# Substitutions in a minibinder against an MBG domain-containing protein

The target, from an MBG domain-containing protein of Gammaproteobacteria: TAGAVLNGGGLVRVSGENVGNYAIQQGGLGLVSGNYDLAYQGNNLTITKALLNVIANAKTKVYGDADPSLTYQVSGLKNGDSAGSILTGGLNRDAGENVGVYGINQGGLVLTSGNYDLAYQGNDLTITKALLNVFADAK

The starting 75-residue minibinder: SLSPEQKARIANKIANTRKSIANIQSIMKELEDAKAAAGDGGDPEAKENDALKYRQSQTSLQGSQSMLRKALALQ

A model of the two together, with the target as the first chain:
Amino acid sequence: TAGAVLNGGGLVRVSGENVGNYAIQQGGLGLVSGNYDLAYQGNNLTITKALLNVIANAKTKVYGDADPSLTYQVSGLKNGDSAGSILTGGLNRDAGENVGVYGINQGGLVLTSGNYDLAYQGNDLTITKALLNVFADAK
Amino acid sequence: SLSPEQKARIANKIANTRKSIANIQSIMKELEDAKAAAGDGGDPEAKENDALKYRQSQTSLQGSQSMLRKALALQ
């Protein structure tokens, strides 16, 4: 049987965690019988892209205030990656300062890693009315 | 009635949201094609990972579609 002539040694793969194909190599697999020749036919391990979700946080400000920092939530990080290691750039928002609702857009936020696909979900910056005090003059 | 500035902001929000939806749909299409190409063969762990990625993509798609409906209602 195959168990009687093989040494129980393990196959190994070419190292790496990036997207790609990695050969599965013979490694320690060998013969314990001198009556056979071993022909190894290898195969590959395929690593494919993970999904990284980026969801913008909603923001608000009062008319006339400076914009808040635009921020987002990230899910789907793998292999101990951090958002800072695989994303560069930042969000932006639709132009304008009047009271109203402004989209928060992906802008310049892009992946630096080929190990992910990016799915972006936007949110809103809401600009609300400021208070104006008006005082009548006393006579 | 909506000012020209308000109409432009709504149109831009719609366009950006449609772009996000199309991107997610492209990811899902790629996963569907990979599943069809693999058939019954292939690595079971890779199939499980792809199935998870597909479900996550569906959730992201639903979120972006909700945003689109809200933006269209503002027109």

The site lay mostly on target strands, with exposed backbone along Leu118 to Tyr120 and acidic side chains at Asp94, Asp117 and Asp124. The binder met this surface with two helices. All structures and outcomes were computed, with each effect judged by comparing predicted interfaces, and nothing was measured. Each step was made from, and compared with, the best design so far.

## Step 1: R9Y/E30Y

In the binder's first helix, Arg9 hydrogen-bonded to target Tyr102 and the Val101 backbone, while Glu30 sat near the like-charged target Asp117. Once R9Y/E30Y was introduced, predicted binding became weaker. No reliable pose emerged to show which tyrosine was responsible, and the starting design was retained.

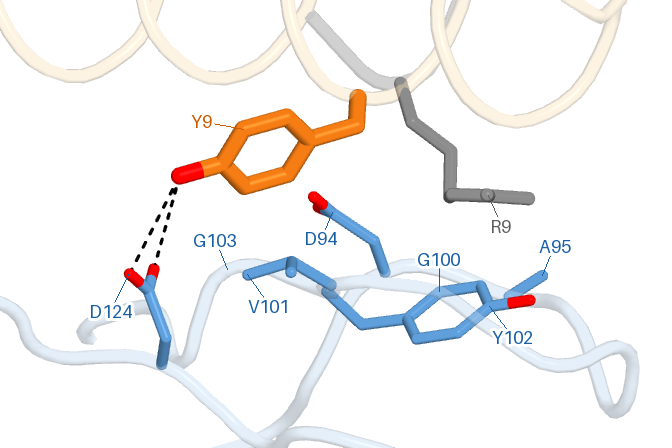
R9Y, with the old side chain in gray, the new one in orange and target residues, including Asp94, Val101 and Tyr102, in blue. In every panel, a dashed line is a polar contact in that particular model; some don't hold up in repeat predictions, and the text doesn't count them.

## Step 2: K13R/I24Y

Binder Lys13 formed a salt bridge with target Asp124, and Ile24 rested against target Ala119. Variant K13R/I24Y showed a loss in predicted affinity and was dropped. Its placement was uncertain. Arginine preserved the charge, so crowding by tyrosine was a plausible but untested cause.

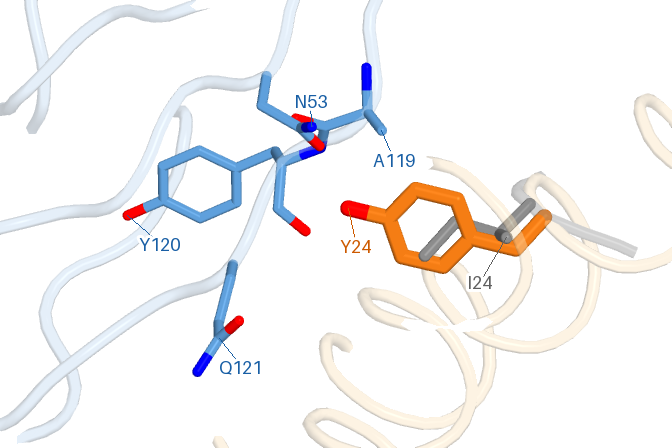
I24Y, overlaid on the earlier design's pose, near target Asn53, Ala119, Tyr120 and Gln121.

## Step 3: A34R/S64N

Binder Ala34 had no consistent partner, and Ser64, in the second helix, only grazed target Tyr120 and Gln121. In the presence of A34R/S64N, modelled binding appeared greatly enhanced, and both were carried forward.

Arg34 reached target Thr48, while Asn64 hydrogen-bonded to the target's Tyr120 backbone and lay against Gln121. The longer side chains probably closed gaps, outweighing the loss of binder Arg9's hydrogen bond to target Tyr102, though their shares could not be separated.

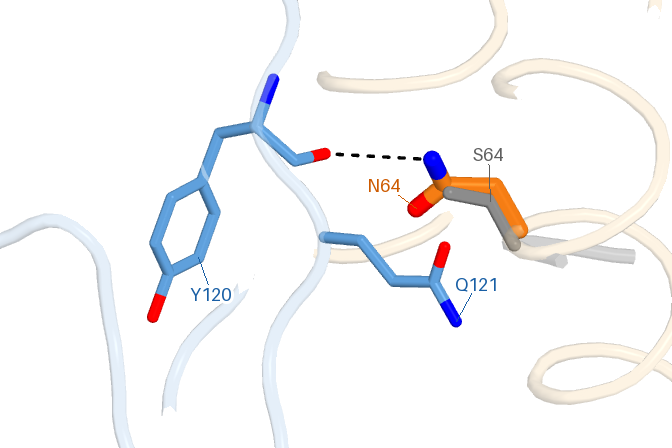
S64N beside target Tyr120 and Gln121.

## Step 4: N49F

Asn49, in the binder's second helix, made no lasting target contact. With N49F made, binding was predicted to be comparable. The phenylalanine found no partner either, which probably explained the result, and it was not kept.

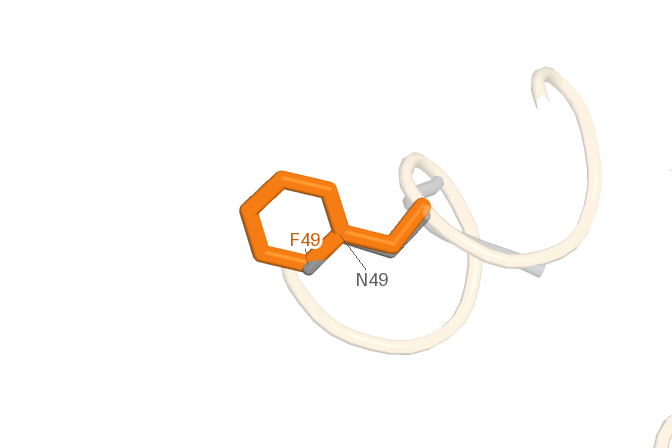
N49F, with no target residue near enough to draw.

## Step 5: I24Y/K53I

Binder Ile24 touched target Ala119, while Lys53 engaged the target through a salt bridge to Asp117, a hydrogen bond to the Lys49 backbone and packing against Leu51. Assuming the binder acquired I24Y/K53I, the complex was expected to be far less stable.

The variant could not be placed reliably and was discarded. Isoleucine cannot supply lysine's polar bonds, but the tyrosine, shared with step 2, may also have contributed.

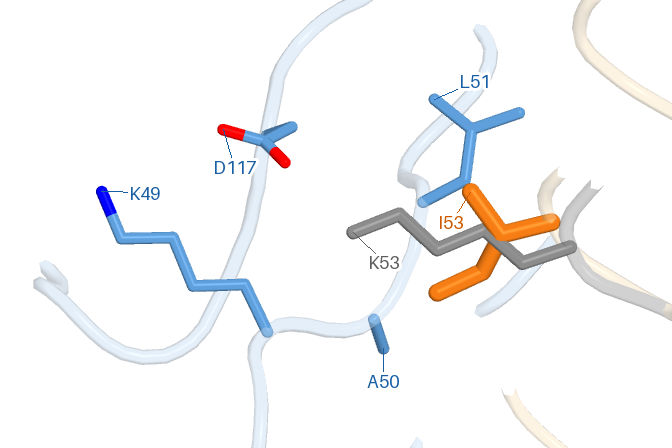
K53I, overlaid on the earlier design's pose, near target Lys49, Leu51 and Asp117.

## Step 6: N64Y

Binder Asn64 contacted the target's Tyr120 backbone and Gln121. Once N64Y was introduced, the design became a weaker binder in the prediction. Tyrosine preserved the backbone bond and added packing on target Tyr120, but binder Ile24 and Met67 lost touch with target Ala119 and Gly122, respectively. The bulky ring may have nudged the helices away, and Asn64 stayed.

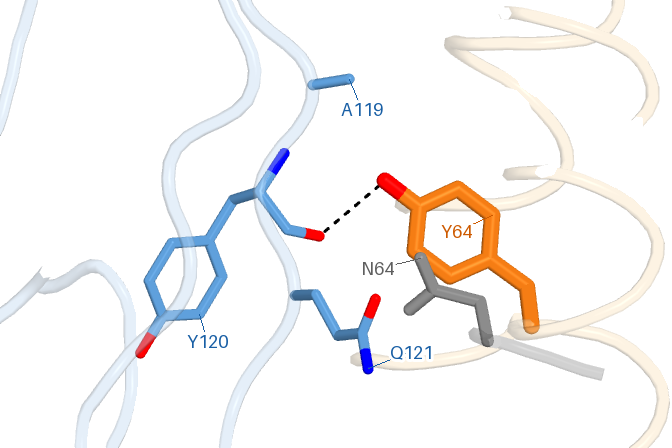
N64Y beside target Ala119, Tyr120 and Gln121.

## Step 7: D43M/S60M

Asp43, in the binder's loop, brushed target Leu45, and Ser60, in the second helix, hydrogen-bonded to target Asn53. Variant D43M/S60M gave a gain in computed affinity and became the best design so far.

Met60 gave up the hydrogen bond but spread across target Asn53, Ile55, Ala119, Tyr120 and Gln121, whereas Met43 had no regular partner. Covering this partly nonpolar patch with a flexible, hydrophobic side chain was a likely benefit, although neither substitution was tried alone.

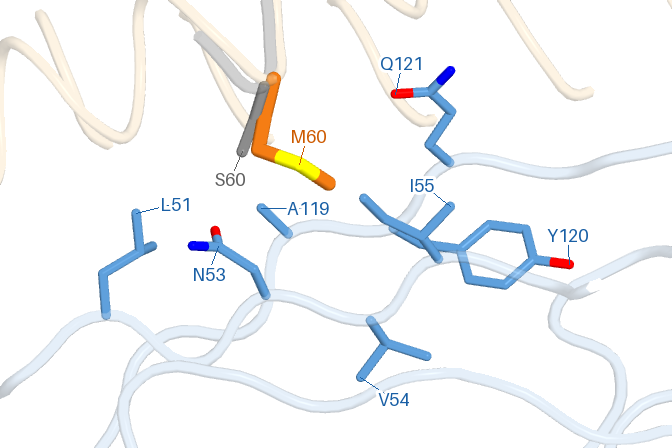
S60M among target Asn53, Ile55, Ala119, Tyr120 and Gln121.

## Step 8: N12S/G63A

Binder Asn12 hydrogen-bonded to target Asp94, and Gly63 skimmed target Gln121. In the presence of N12S/G63A, predicted binding appeared diminished, and the pair was dropped. Both new residues kept those contacts, but binder Asn64 no longer leaned on target Gln121. A small shift in packing, from either substitution, was a possible cause.

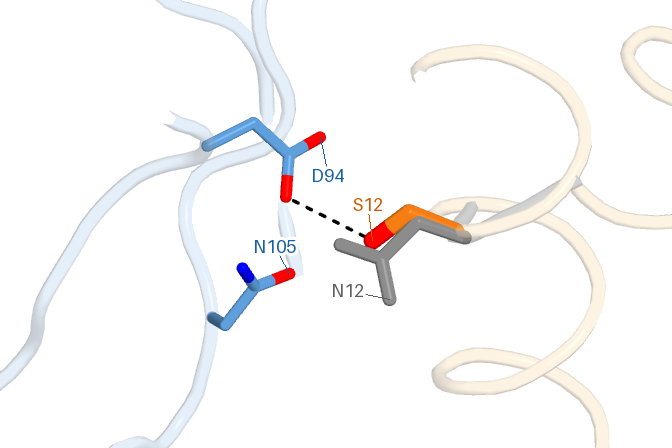
N12S near target Asp94 and Asn105.

## Step 9: N49F

Binder Asn49 still lacked a partner in the design carrying D43M/S60M. If N49F was made here, binding was expected to be comparable. This time the ring lay against target Lys49 and Ala50, but the added contact brought no evident benefit, and Asn49 remained.

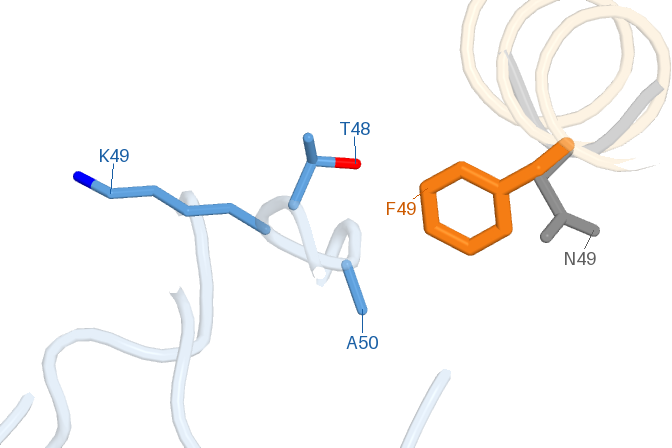
N49F near target Thr48, Lys49 and Ala50.

## Step 10: E5D

Glu5, early in the binder's first helix, hydrogen-bonded to target Asn98. With the binder acquiring E5D, the complex was predicted to be about as stable as before. The shorter aspartate scarcely reached Asn98, suggesting that this bond mattered little. Glu5 was retained.

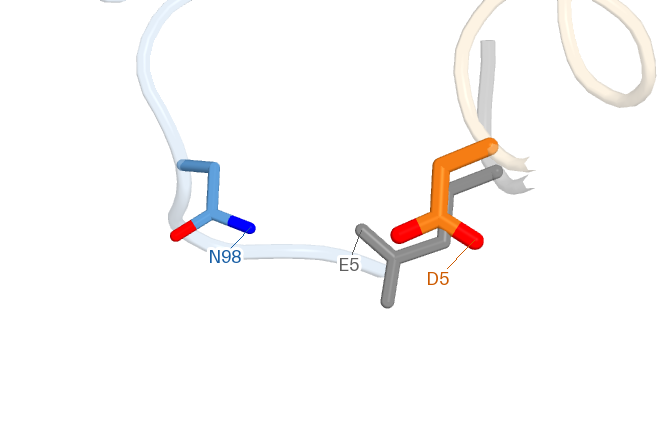
E5D beside target Asn98.

## Step 11: R9K/G63S

Binder Arg9 lay against target Asp94 and Tyr102 and bonded to the Val101 backbone, while Gly63 hardly met target Gln121. Once R9K/G63S was introduced, modelled binding became far weaker, and the pair was rejected.

Lys9 kept the packing but lost the backbone bond. Ser63 hydrogen-bonded to target Gln121, which lost its packing with binder Asn64 and Met67. Either disturbance could have contributed.

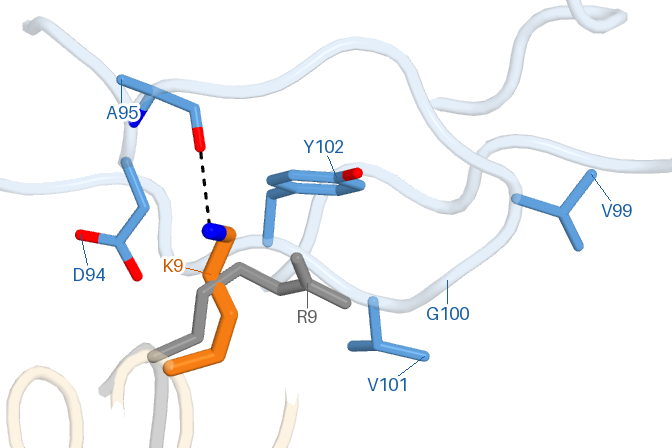
R9K near target Asp94, Val101 and Tyr102.

## Step 12: K13N/D50Y

Binder Lys13 paired with target Asp124, and Asp50 lightly touched target Thr48. Variant K13N/D50Y showed a large loss in predicted affinity and was set aside. It had no dependable pose. Neutral asparagine cannot form the salt bridge, a plausible cost, though the tyrosine could not be excluded.

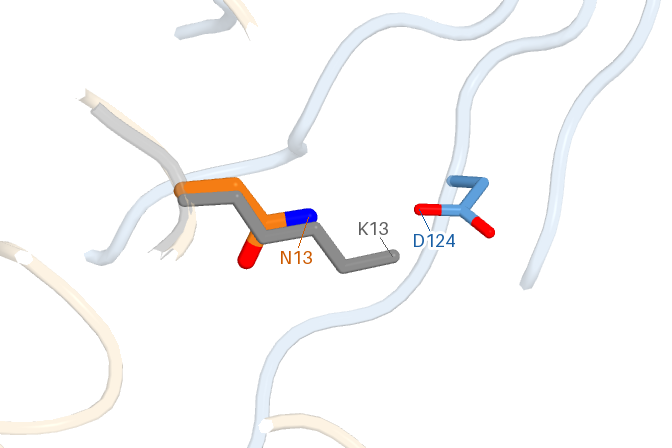
K13N near target Asp124.

## Step 13: E48D/L52F

Glu48 and Leu52, in the binder's second helix, had no persistent target contacts. In the presence of E48D/L52F, computed binding appeared essentially unaffected. Asp48 remained free and Phe52 merely brushed target Lys78, so both seemed peripheral. Neither was kept.

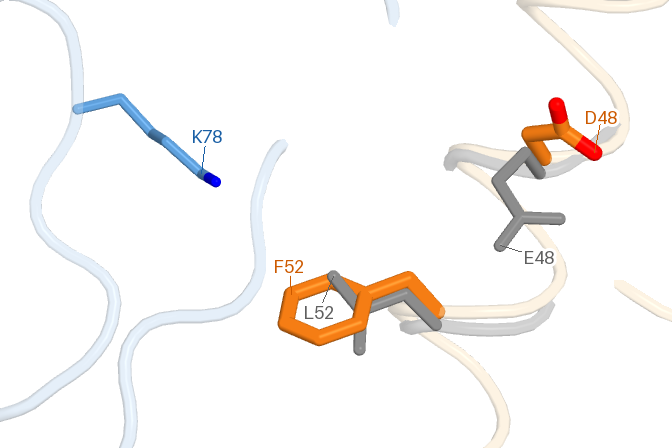
E48D/L52F with target Lys78.

## Step 14: R9V

Binder Arg9 still contacted target Asp94, Tyr102 and the Val101 backbone. If R9V was made on its own, binding was expected to be poorer. Valine preserved the packing but not the backbone bond, and binder Asn12 lost its hydrogen bond to target Asp94. Arginine's long reach and hydrogen-bonding tip probably secured this region, and it stayed.

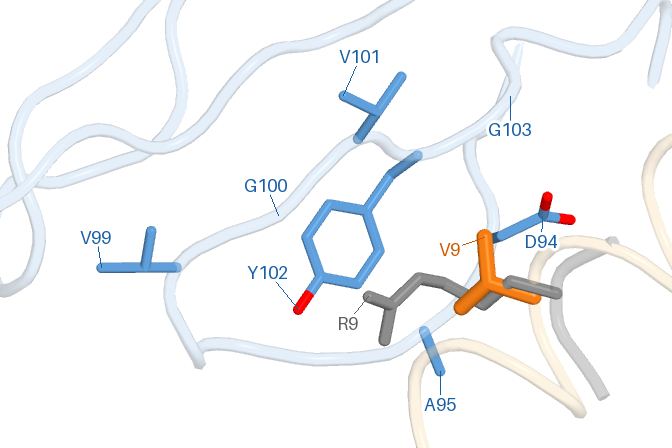
R9V near target Asp94, Val101 and Tyr102.

## Step 15: M67R

Met67, in the binder's second helix, rested on target Gln121 and Gly122. Assuming the binder acquired M67R, the complex was predicted to be more stable, and the substitution was carried forward.

Arg67 lay along target Gly122 and Asn123, hydrogen-bonded to the Asn123 backbone and formed a salt bridge with Asp124. Arginine likely suited this spot because its stem can pack much as methionine does, while its charged tip reaches polar partners.

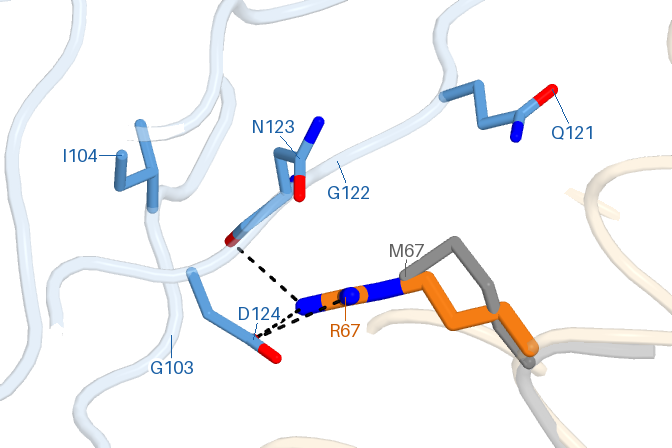
M67R near target Gln121, Gly122, Asn123 and Asp124.

## Step 16: E45A

Glu45, early in the binder's second helix, had no settled target partner. Once E45A was introduced, predicted binding became neither tighter nor weaker. Alanine likewise made no contact, consistent with a position outside the interface, and it was not adopted.

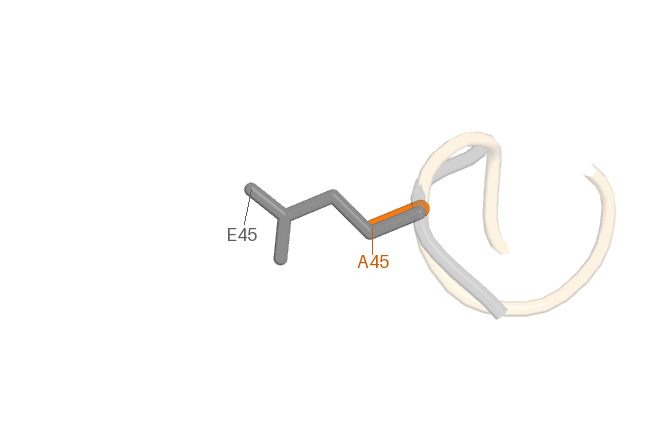
E45A, with no target residue within drawing range.

## Step 17: R9E/K53L

Binder Arg9 and Lys53 each bonded to target backbone and met a target aspartate, Asp94 and Asp117 respectively. Variant R9E/K53L gave a large loss in computed affinity and was discarded.

Glu9 kept some packing and bonded to the target's Gly103 backbone, but brought negative charge beside Asp94, which lost its bond to binder Asn12. Leu53 touched only target Ala50. Repulsion and the missing salt bridge probably both contributed.

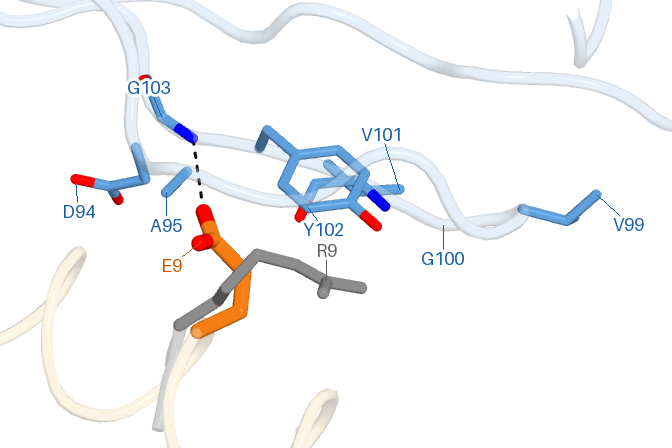
R9E near target Asp94, Val101, Tyr102 and Gly103.

## The design with A34R/D43M/S60M/S64N/M67R

The best design overall came from step 15 and was predicted to bind far better than the start, with a confidently modelled interface.

Its sequence: SLSPEQKARIANKIANTRKSIANIQSIMKELEDRKAAAGDGGMPEAKENDALKYRQSQTMLQGNQSRLRKALALQ

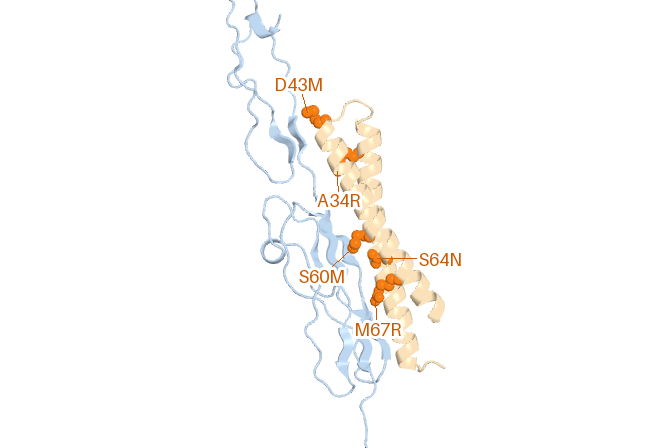
The whole final complex, with the target in pale blue, the binder in pale orange and side chains that differ from the start as orange spheres.

## What this target wants from a binder

The predictions favored long, positive binder side chains beside the target's aspartates: Arg9 at Asp94, Lys53 at Asp117, and Lys13 and Arg67 at Asp124. All but Lys13 also bonded to target backbone. Single substitutions supported the arginines, whereas the lysines were changed only in paired substitutions.

Across the strands, the predictions favored a flexible hydrophobic residue at binder position 60 and a compact hydrogen-bonding amide at 64, with Arg34 reaching target Thr48, although each arrived as part of a pair. Binder Asn12, Asn16, Ser20 and Asn23 supplied further hydrogen bonds, and Ile24 and Ile27 added packing.

The predictions argued against replacing binder Arg9 or placing tyrosine at 64 and, less certainly, against tyrosine at 24, enlarging Gly63 or removing the charges at 13 and 53. The substitutions tried at binder positions 5, 45, 48, 49 and 52 made little predicted difference.